The target is a PIN domain-containing protein from Capnocytophaga.

Target sequence: MRYLLDTNIILILFQGREKEIRKEIAEILENEKNKFFASIISLNEIIQLYRKKKIKGIDYDRYDTPLKFLKSIITQLPLITYLPFEEKHSLKVATLNFVPKHKDPNDLAIIAHAMSKKMTIISTDDLFPAYQKQGAKVIHNKR

Starting binder sequence: QTIERILEVIEKAKNLSPEKKKKLRKLVRSEDYEVYLNKQPFTGDILLVAYNKKTKSYRMYFLQQ

Computed backbone of the complex, before any changes:
């Protein structure tokens, strides 16, 4: 099975925050038949969060540049393949509508990217399941 | 990271059944796998990532210390 991880799932894995991962998702990660992906947009999102000091529980003295932080995530999580965001993925974004109370354009692009690649999304976001009516496949990691 | 260190981390994990510890020890000793430990500095908890060289596939386990 091919899974696309949202930005917060990547950070949870990087920080080893097991208590924030549901058992179903931990079992998916333990199965080597599964392949794990992320949108390149998630790497840009991580840089933004780092610069805003919004990533809790990291040592900003150890990871003293956004580049060093990002390189550490990539090297410590070799199971994740990062997918380029291409014109066809932007065309897919254009077919989607935000669900109520959802405003984040990066989230919409990540959902469109997963749909274009026919991947199941793993996400902590309570709003992502509502996109299943628009054709997304979502495994919701309730926190 | 040495095999002995990885096996010690697996044995000390508080969240793993004896069956899963046995499976992981077998995996660590296998020539088919490369195993990486990623340690969280302030909790001491560890992410075990295992790469199967024959299938080019990954497994991942949380190891609670």
């Amino acid at each position: 099975m091919r899974y696309l991880l949202d930005t917060n799932i990547i950070l949870i894995l990087f920080q080893g925050r097991e208590k924030e991962i549901r058992k179903e998702i931990a079992e998916i990660l333990e199965n080597e038949k599964n392949k794990f992906f992320a949108s390149i947009i998630s790497l840009n999102e991580i840089i933004q969060l780092y610069r805003k000091k919004k990533i809790k529980g990291i040592d900003y003295d150890r990871y003293d540049t956004p580049l060093k932080f990002l390189k550490s995530i990539i090297t410590q999580l070799p199971l994740i393949t990062y997918l380029p965001f291409e014109e066809k993925h932007s065309l897919k974004v254009a077919t989607l509508n935000f669900v109520p109370k959802h405003k984040d354009p990066n989230d919409l692009a990540i959902i469109a990217h997963a749909m274009s690649k026919k991947m199941t999304i793993i996400s902590t976001d309570d709003l992502f399941p509502a996109y299943q009516k628009q054709g997304a496949k979502v495994i919701h990691n309730k926190r | 990271q040495t095999i002995e260190r990885i096996l010690e981390v697996i044995e000390k994990a508080k969240n793993l059944s004896p069956e899963k510890k046995k499976k992981l020890r077998k995996l660590v000793r296998s020539e088919d796998y490369e195993v990486y430990l990623n340690k969280q500095p302030f909790t001491g908890d560890i992410l075990l990532v295992a790469y199967n060289k024959k299938t080019k596939s990954y497994r991942m386990y949380f190891l609670q210390q």

Every structure and binding outcome described here was computed, and none was measured.

The first variant changed T to V at position 43, a binder loop site with no stable contact to the target. Predicted affinity rose relative to the starting design. V43 only grazed the target's Q15, but binder Y36 now met target P78, and binder Q40 reached target F14 and Y63. The benefit may have come indirectly, through how the loop settled. V43 was carried forward.

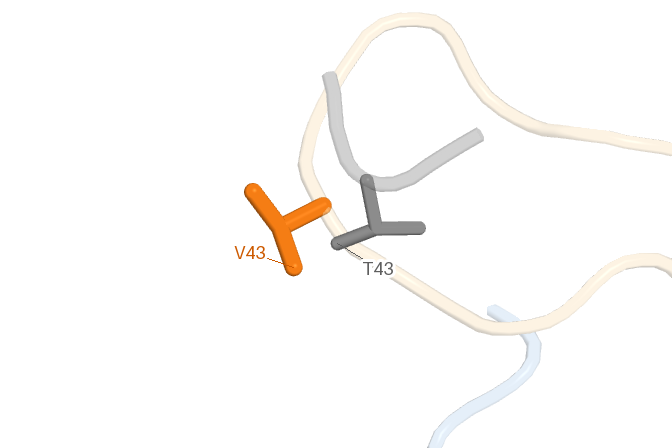
T to V at position 43, with no target residue near enough to draw; close-ups show the old side chain in gray, the new one in orange and target residues in blue. In every panel, a dashed line is a polar contact in that particular model; the discussion ignores those that don't recur across predictions.

The edit Y to K at position 58, in the binder's third strand, replaced a ring that lay against the target's P78 and L79. The model suggested that this greatly hindered recognition. K58 still touched L79 and formed a hydrogen bond to the backbone of P78, but a thin, charged chain probably covered this nonpolar patch poorly.

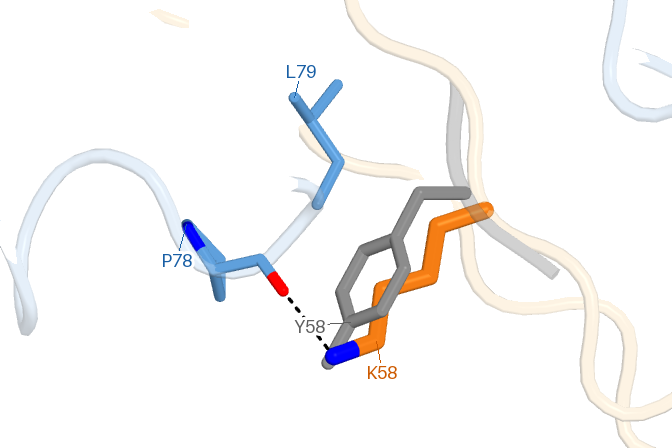
Y to K at position 58, beside target P78 and L79.

In the binder's second strand, N to V at position 52 removed an amide that hydrogen-bonded to the target's E32. Put simply, this binder was predicted to stick much less tightly. Valine rested against E32 but could not donate a side-chain hydrogen bond, and binder Y33 lost its own bond to E32. That carboxylate likely needed polar partners.

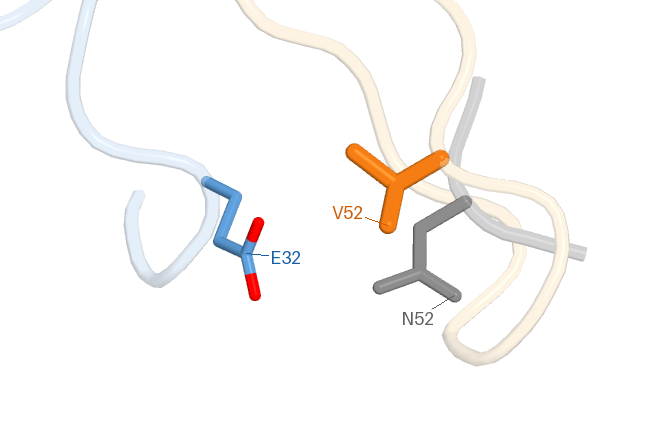
N to V at position 52, beside target E32.

The edit F to W at position 62 enlarged a third-strand ring that sat against the target's L13, G16, E18 and I21. Predicted affinity fell sharply relative to the best design so far. W62 touched the same residues, while binder L47 lost contact with target G16. These contacts hardly explained so large a drop, though the bigger ring may have fitted awkwardly.

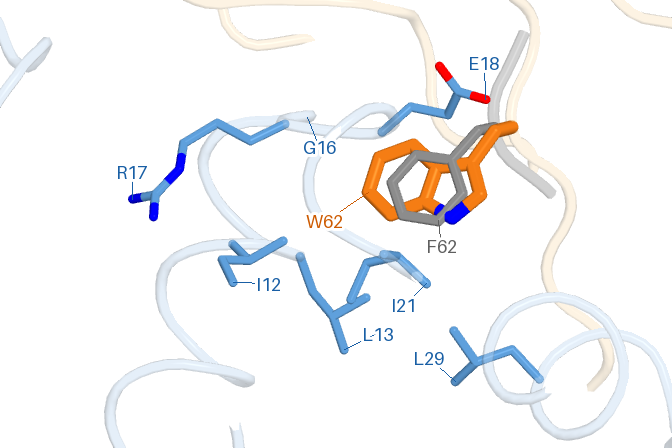
F to W at position 62, with target residues including L13, G16, E18 and I21.

The binder loop edit Q to L at position 40 replaced a side chain that touched the target's F14 and Q15 and hydrogen-bonded to its Y63 and Q76. In the model, this hindered recognition. Leucine kept the packing without the hydrogen bonds, and binder D45 lost its backbone bond to target G16. The amide probably helped anchor the loop.

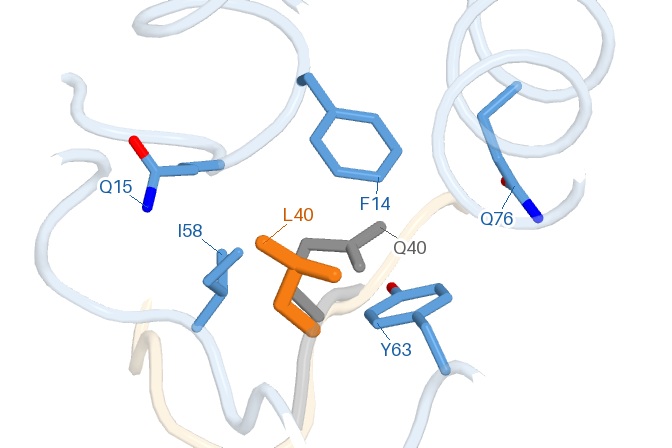
Q to L at position 40, near target F14, Q15, Y63 and Q76.

The edit S to G at position 57 removed a third-strand side chain that touched the target's E32 and hydrogen-bonded to its K35. The binder was predicted to stick more tightly. G57 scarcely reached either residue, but binder T55 gained a hydrogen bond to target E32, and binder N15 gained one to target E18. Glycine's small size or flexibility may have let its neighbours sit better. It joined V43 in the best design so far.

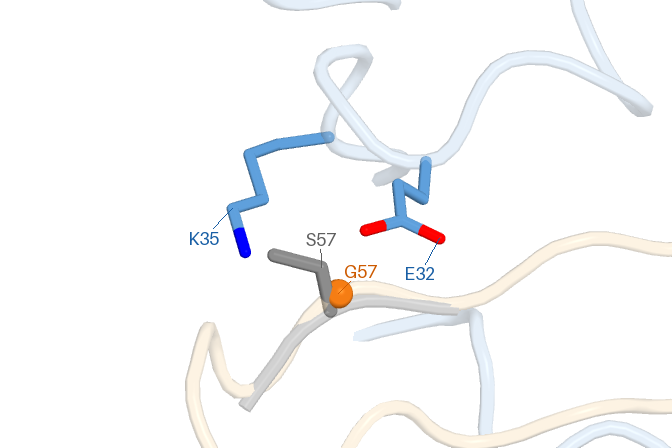
S to G at position 57, near target E32 and K35.

The edit L to I at position 37 altered a residue in the binder's first strand that had no lasting target contact. For this variant, computed affinity fell. I37 also stayed off the target, while binder Q40 lost packing with target Y63 and binder V43 with target G57. Branching closer to the backbone may have shifted the adjoining loop.

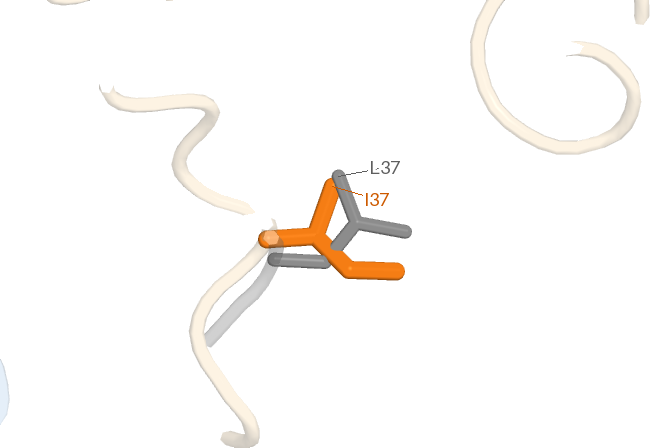
L to I at position 37, with no target residue near enough to draw.

Another variant changed Q to K at position 40, where the binder's glutamine now lay against target F14 and Y63 and hydrogen-bonded to Y63 and Q76. The model suggested poorer recognition. Lysine merely brushed Q76, and binder P41 and V43 also lost contacts. As with leucine, giving up the amide's hydrogen bonds seemed to loosen the loop.

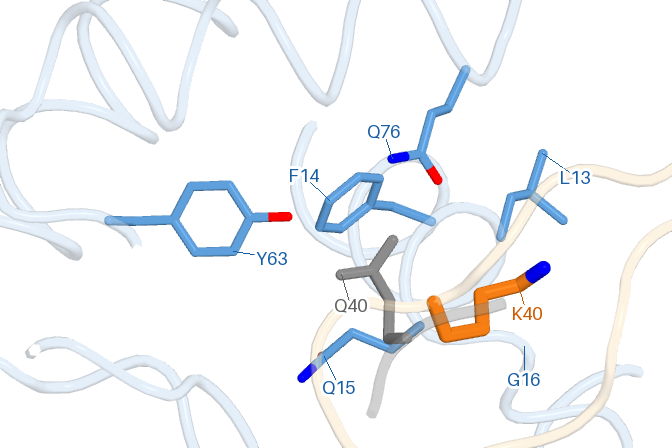
Q to K at position 40, near target F14, Y63 and Q76.

In the same binder loop, F to E at position 42 replaced a ring resting on the target's I58 and D59. This binder was predicted to stick about as tightly as before. E42 made only faint contact with D59, so the ring's packing had apparently contributed little. The edit was not kept at this point.

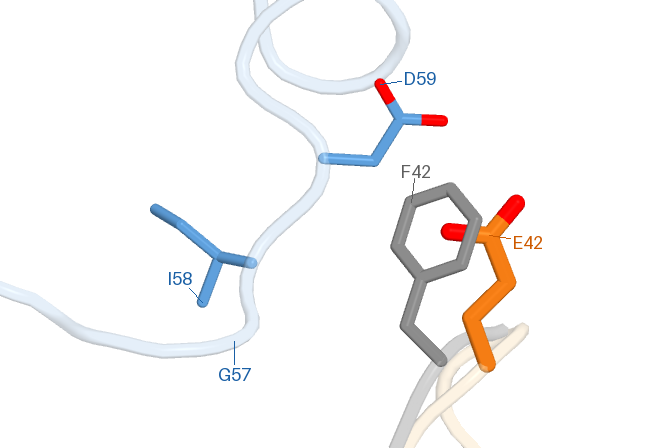
F to E at position 42, near target G57, I58 and D59.

The edit Y to R at position 58 again replaced the binder ring covering target P78 and L79. Predicted affinity dropped steeply. Arginine touched L79 but not P78, and binder N15 and T55 lost their hydrogen bonds to the target. Like lysine, it was probably too polar and flexible for this surface.

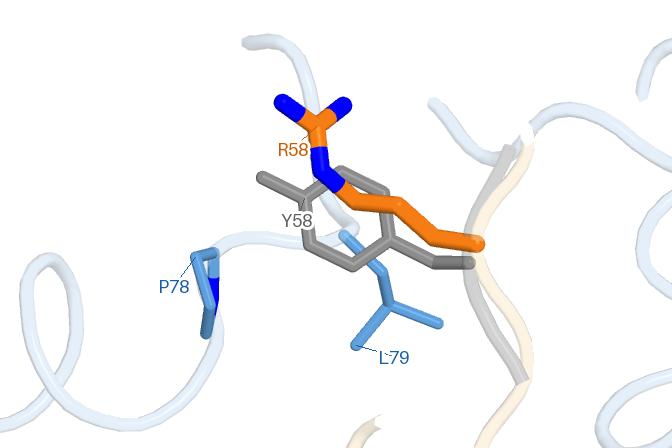
Y to R at position 58, beside target P78 and L79.

One variant combined Q to K at position 40, F to E at position 42 and V to F at position 49. Binder Q40 had engaged target F14, Y63 and Q76, F42 had touched target I58 and D59, and V49, in the second strand, had rested on target P78. The model suggested that together these edits enhanced recognition. F49 covered target L77 as well as P78, K40 grazed target R62, and E42 sat against D59 despite their like charges. Binder K39 and G44 gained backbone hydrogen bonds to target Q76 and Q15, respectively.

Alone, K40 had been unfavorable and E42 neutral, which made wider nonpolar coverage by F49 a plausible explanation. F49 was never tried alone, however, so the gain belonged to the combination. All three edits were carried forward.

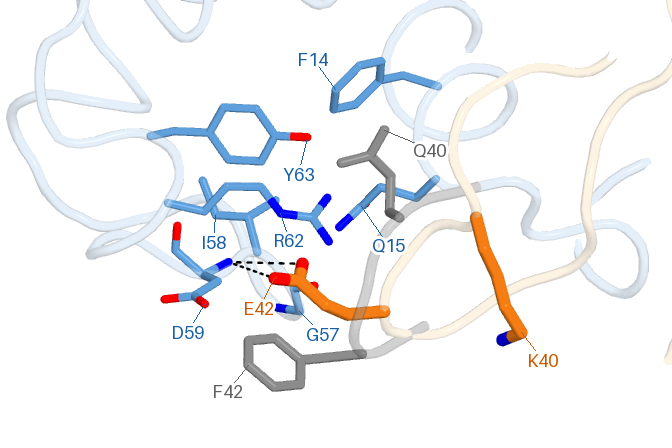
F to E at position 42 and Q to K at position 40, with target residues including F14, D59, R62 and Y63.

In the binder's second helix, K to E at position 23 reversed a charge that had no regular partner on the target. The binder was predicted to stick much as before. E23 also stayed clear of the target, which probably explained the tolerance. K23 was retained.

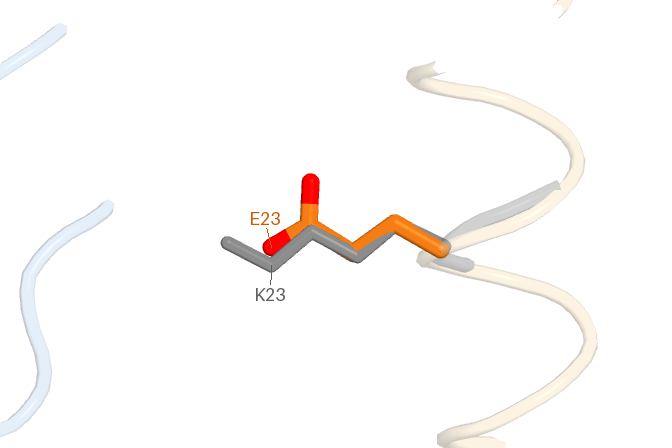
K to E at position 23, with no target residue near enough to draw.

The next variant combined N to Y at position 15, F to T at position 62 and Q to L at position 64. Binder loop residue N15 had hydrogen-bonded to target E18, F62 had lain against target G16 and E18, and Q64, near the chain's end, had grazed E18. Predicted affinity fell far below that of the best design so far. Y15 made no lasting contact, T62 touched only E18, and L64 skimmed target E18 and K19. Losing both a hydrogen bond and a ring here may have mattered, but the effects could not be separated.

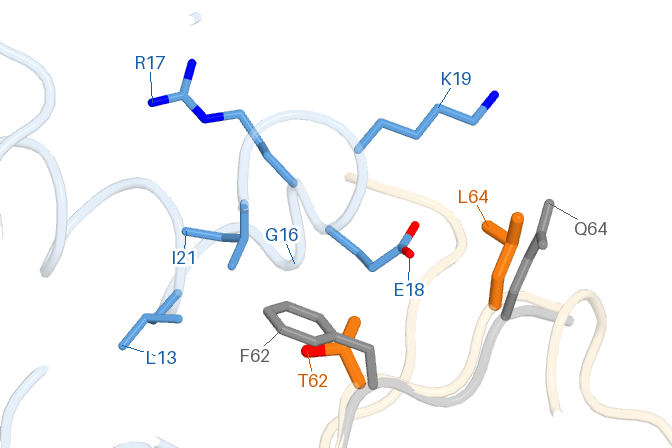
F to T at position 62 and Q to L at position 64, near target G16, E18 and K19.

The edits Y to D at position 36, K to Y at position 40 and R to E at position 59 came together. Binder Y36 had rested on target P78 and K40 had brushed target R62, while R59, in the third strand, had formed a salt bridge with target E32 and a hydrogen bond to the backbone of E30. Modelled recognition was severely hindered. No reliable bound arrangement emerged, so new contacts could not be assigned. Placing an acid beside E30 and E32 was one plausible problem, as was putting a charge by P78.

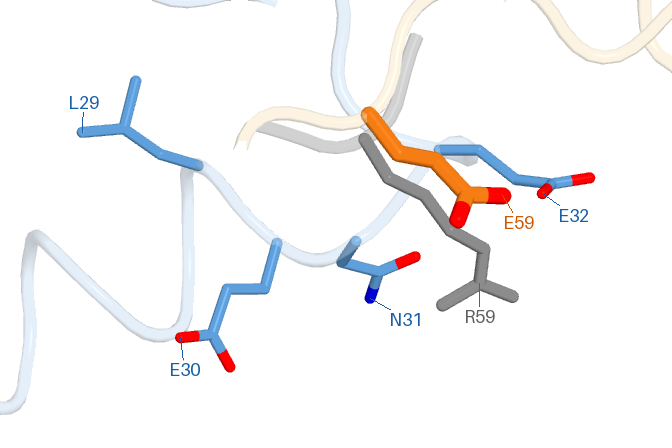
R to E at position 59, laid onto the earlier design's pose near target E30 and E32.

The edit F to K at position 62 replaced the binder ring lying against target G16 and E18. This binder was predicted to stick far less tightly. K62 hardly reached E18 despite their opposite charges, and binder N15, K39 and G44 lost hydrogen bonds to the target. Taken with the tryptophan result, this suggested a site suited to phenylalanine's particular size and shape.

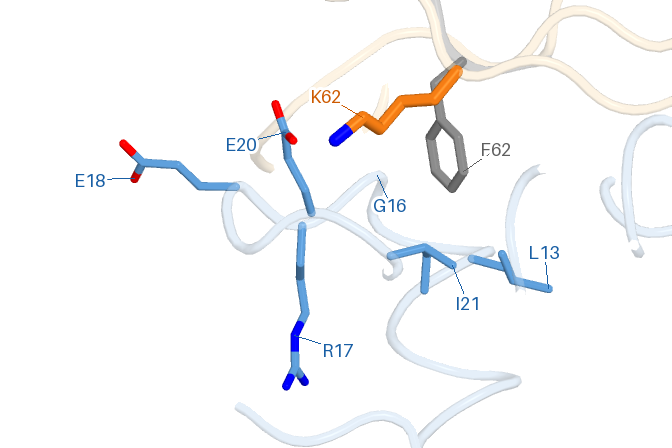
F to K at position 62, with target residues including G16, E18 and I21.

The edit Y to V at position 58 put a small nonpolar side chain in place of the binder ring on target P78 and L79. Computed affinity fell. V58 left P78 and only skimmed target L29, N31, E32 and L79, while binder K56 and R59 lost hydrogen bonds. The drop was milder than those seen earlier with lysine and arginine, suggesting that nonpolar character helped but that the ring's reach was also needed.

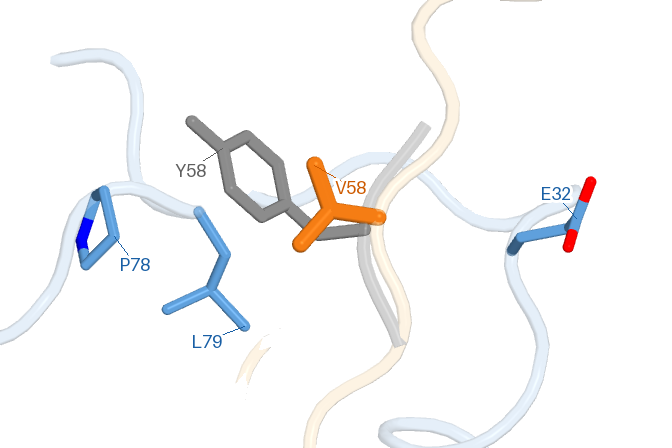
Y to V at position 58, near target E32, P78 and L79.

Another variant joined G to S at position 44, N to K at position 52 and Y to N at position 61. Binder G44 had shared a backbone hydrogen bond with target Q15, N52 had hydrogen-bonded to target E32, and Y61 had lain against target E30. The model suggested that recognition suffered greatly. It could not place this binder with confidence, leaving the cause unresolved. A positive charge intended by chemistry to complement E32 did not rescue the combination.

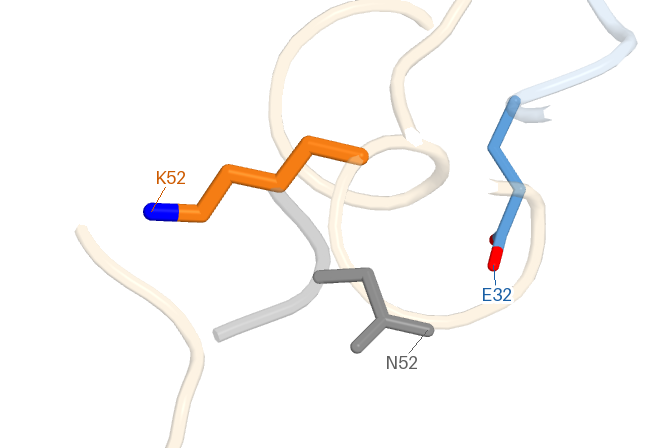
N to K at position 52, laid onto the earlier design's pose beside target E32.

The edits Y to T at position 36, G to T at position 44 and N to Y at position 52 changed the binder residues that met target P78, Q15 and E32, respectively. The binder was predicted to stick less tightly. Neither threonine held a contact, and Y52 touched E32 without a hydrogen bond. Any of these losses could have contributed, although the outcome fitted the earlier preference for N52.

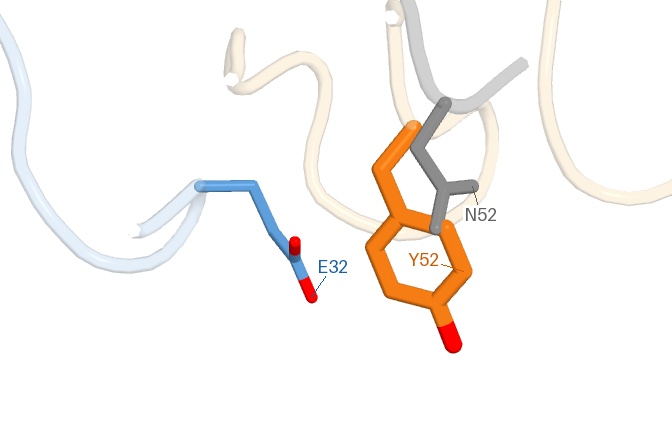
N to Y at position 52, beside target E32.

The best design overall carried T to V at position 43, S to G at position 57, Q to K at position 40, F to E at position 42 and V to F at position 49. It was predicted to bind far better than the start, with a confidently modelled interface.

Final binder sequence: QTIERILEVIEKAKNLSPEKKKKLRKLVRSEDYEVYLNKKPEVGDILLFAYNKKTKGYRMYFLQQ

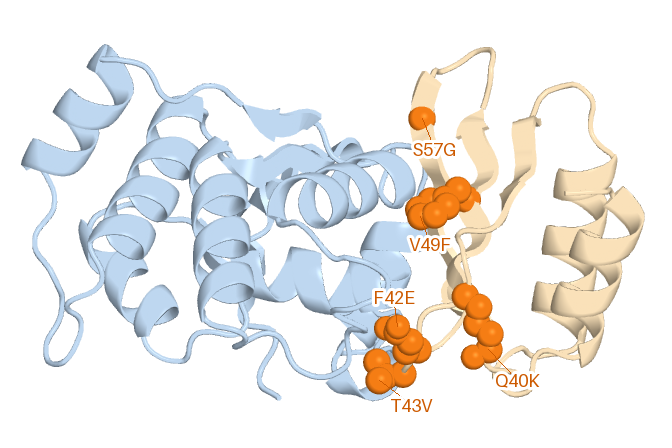
The final complex, with the target in pale blue, the binder in pale orange and side chains that differ from the start as orange spheres.

The predictions favored broad nonpolar coverage of the target's L77, P78 and L79, supplied by binder Y36, F49, Y58 and M60. Position 58 did best with its aromatic ring, worse with valine and far worse with a positive charge. By target G16 and E18, binder position 62 favored phenylalanine over both a larger ring and lysine.

Around the target's acidic E30 and E32, the predictions favored hydrogen-bond donors and positive partners. Binder N52 had the clearest support, while Y33, R59 and K20 contributed contacts that were not tested individually. Backbone hydrogen bonds from binder M60 to target L29, and from binder G44 and D45 to target Q15 and G16, also held the modelled interface together.

Valine at binder position 43 and glycine at 57 were favored despite little direct contact, and positions 23 and 42 tolerated glutamate. The changes to avoid, by these predictions, were removing the rings at 58 or 62, losing the hydrogen-bond donor at 52, putting isoleucine at 37, and replacing glutamine at 40 with leucine or lysine as a lone edit.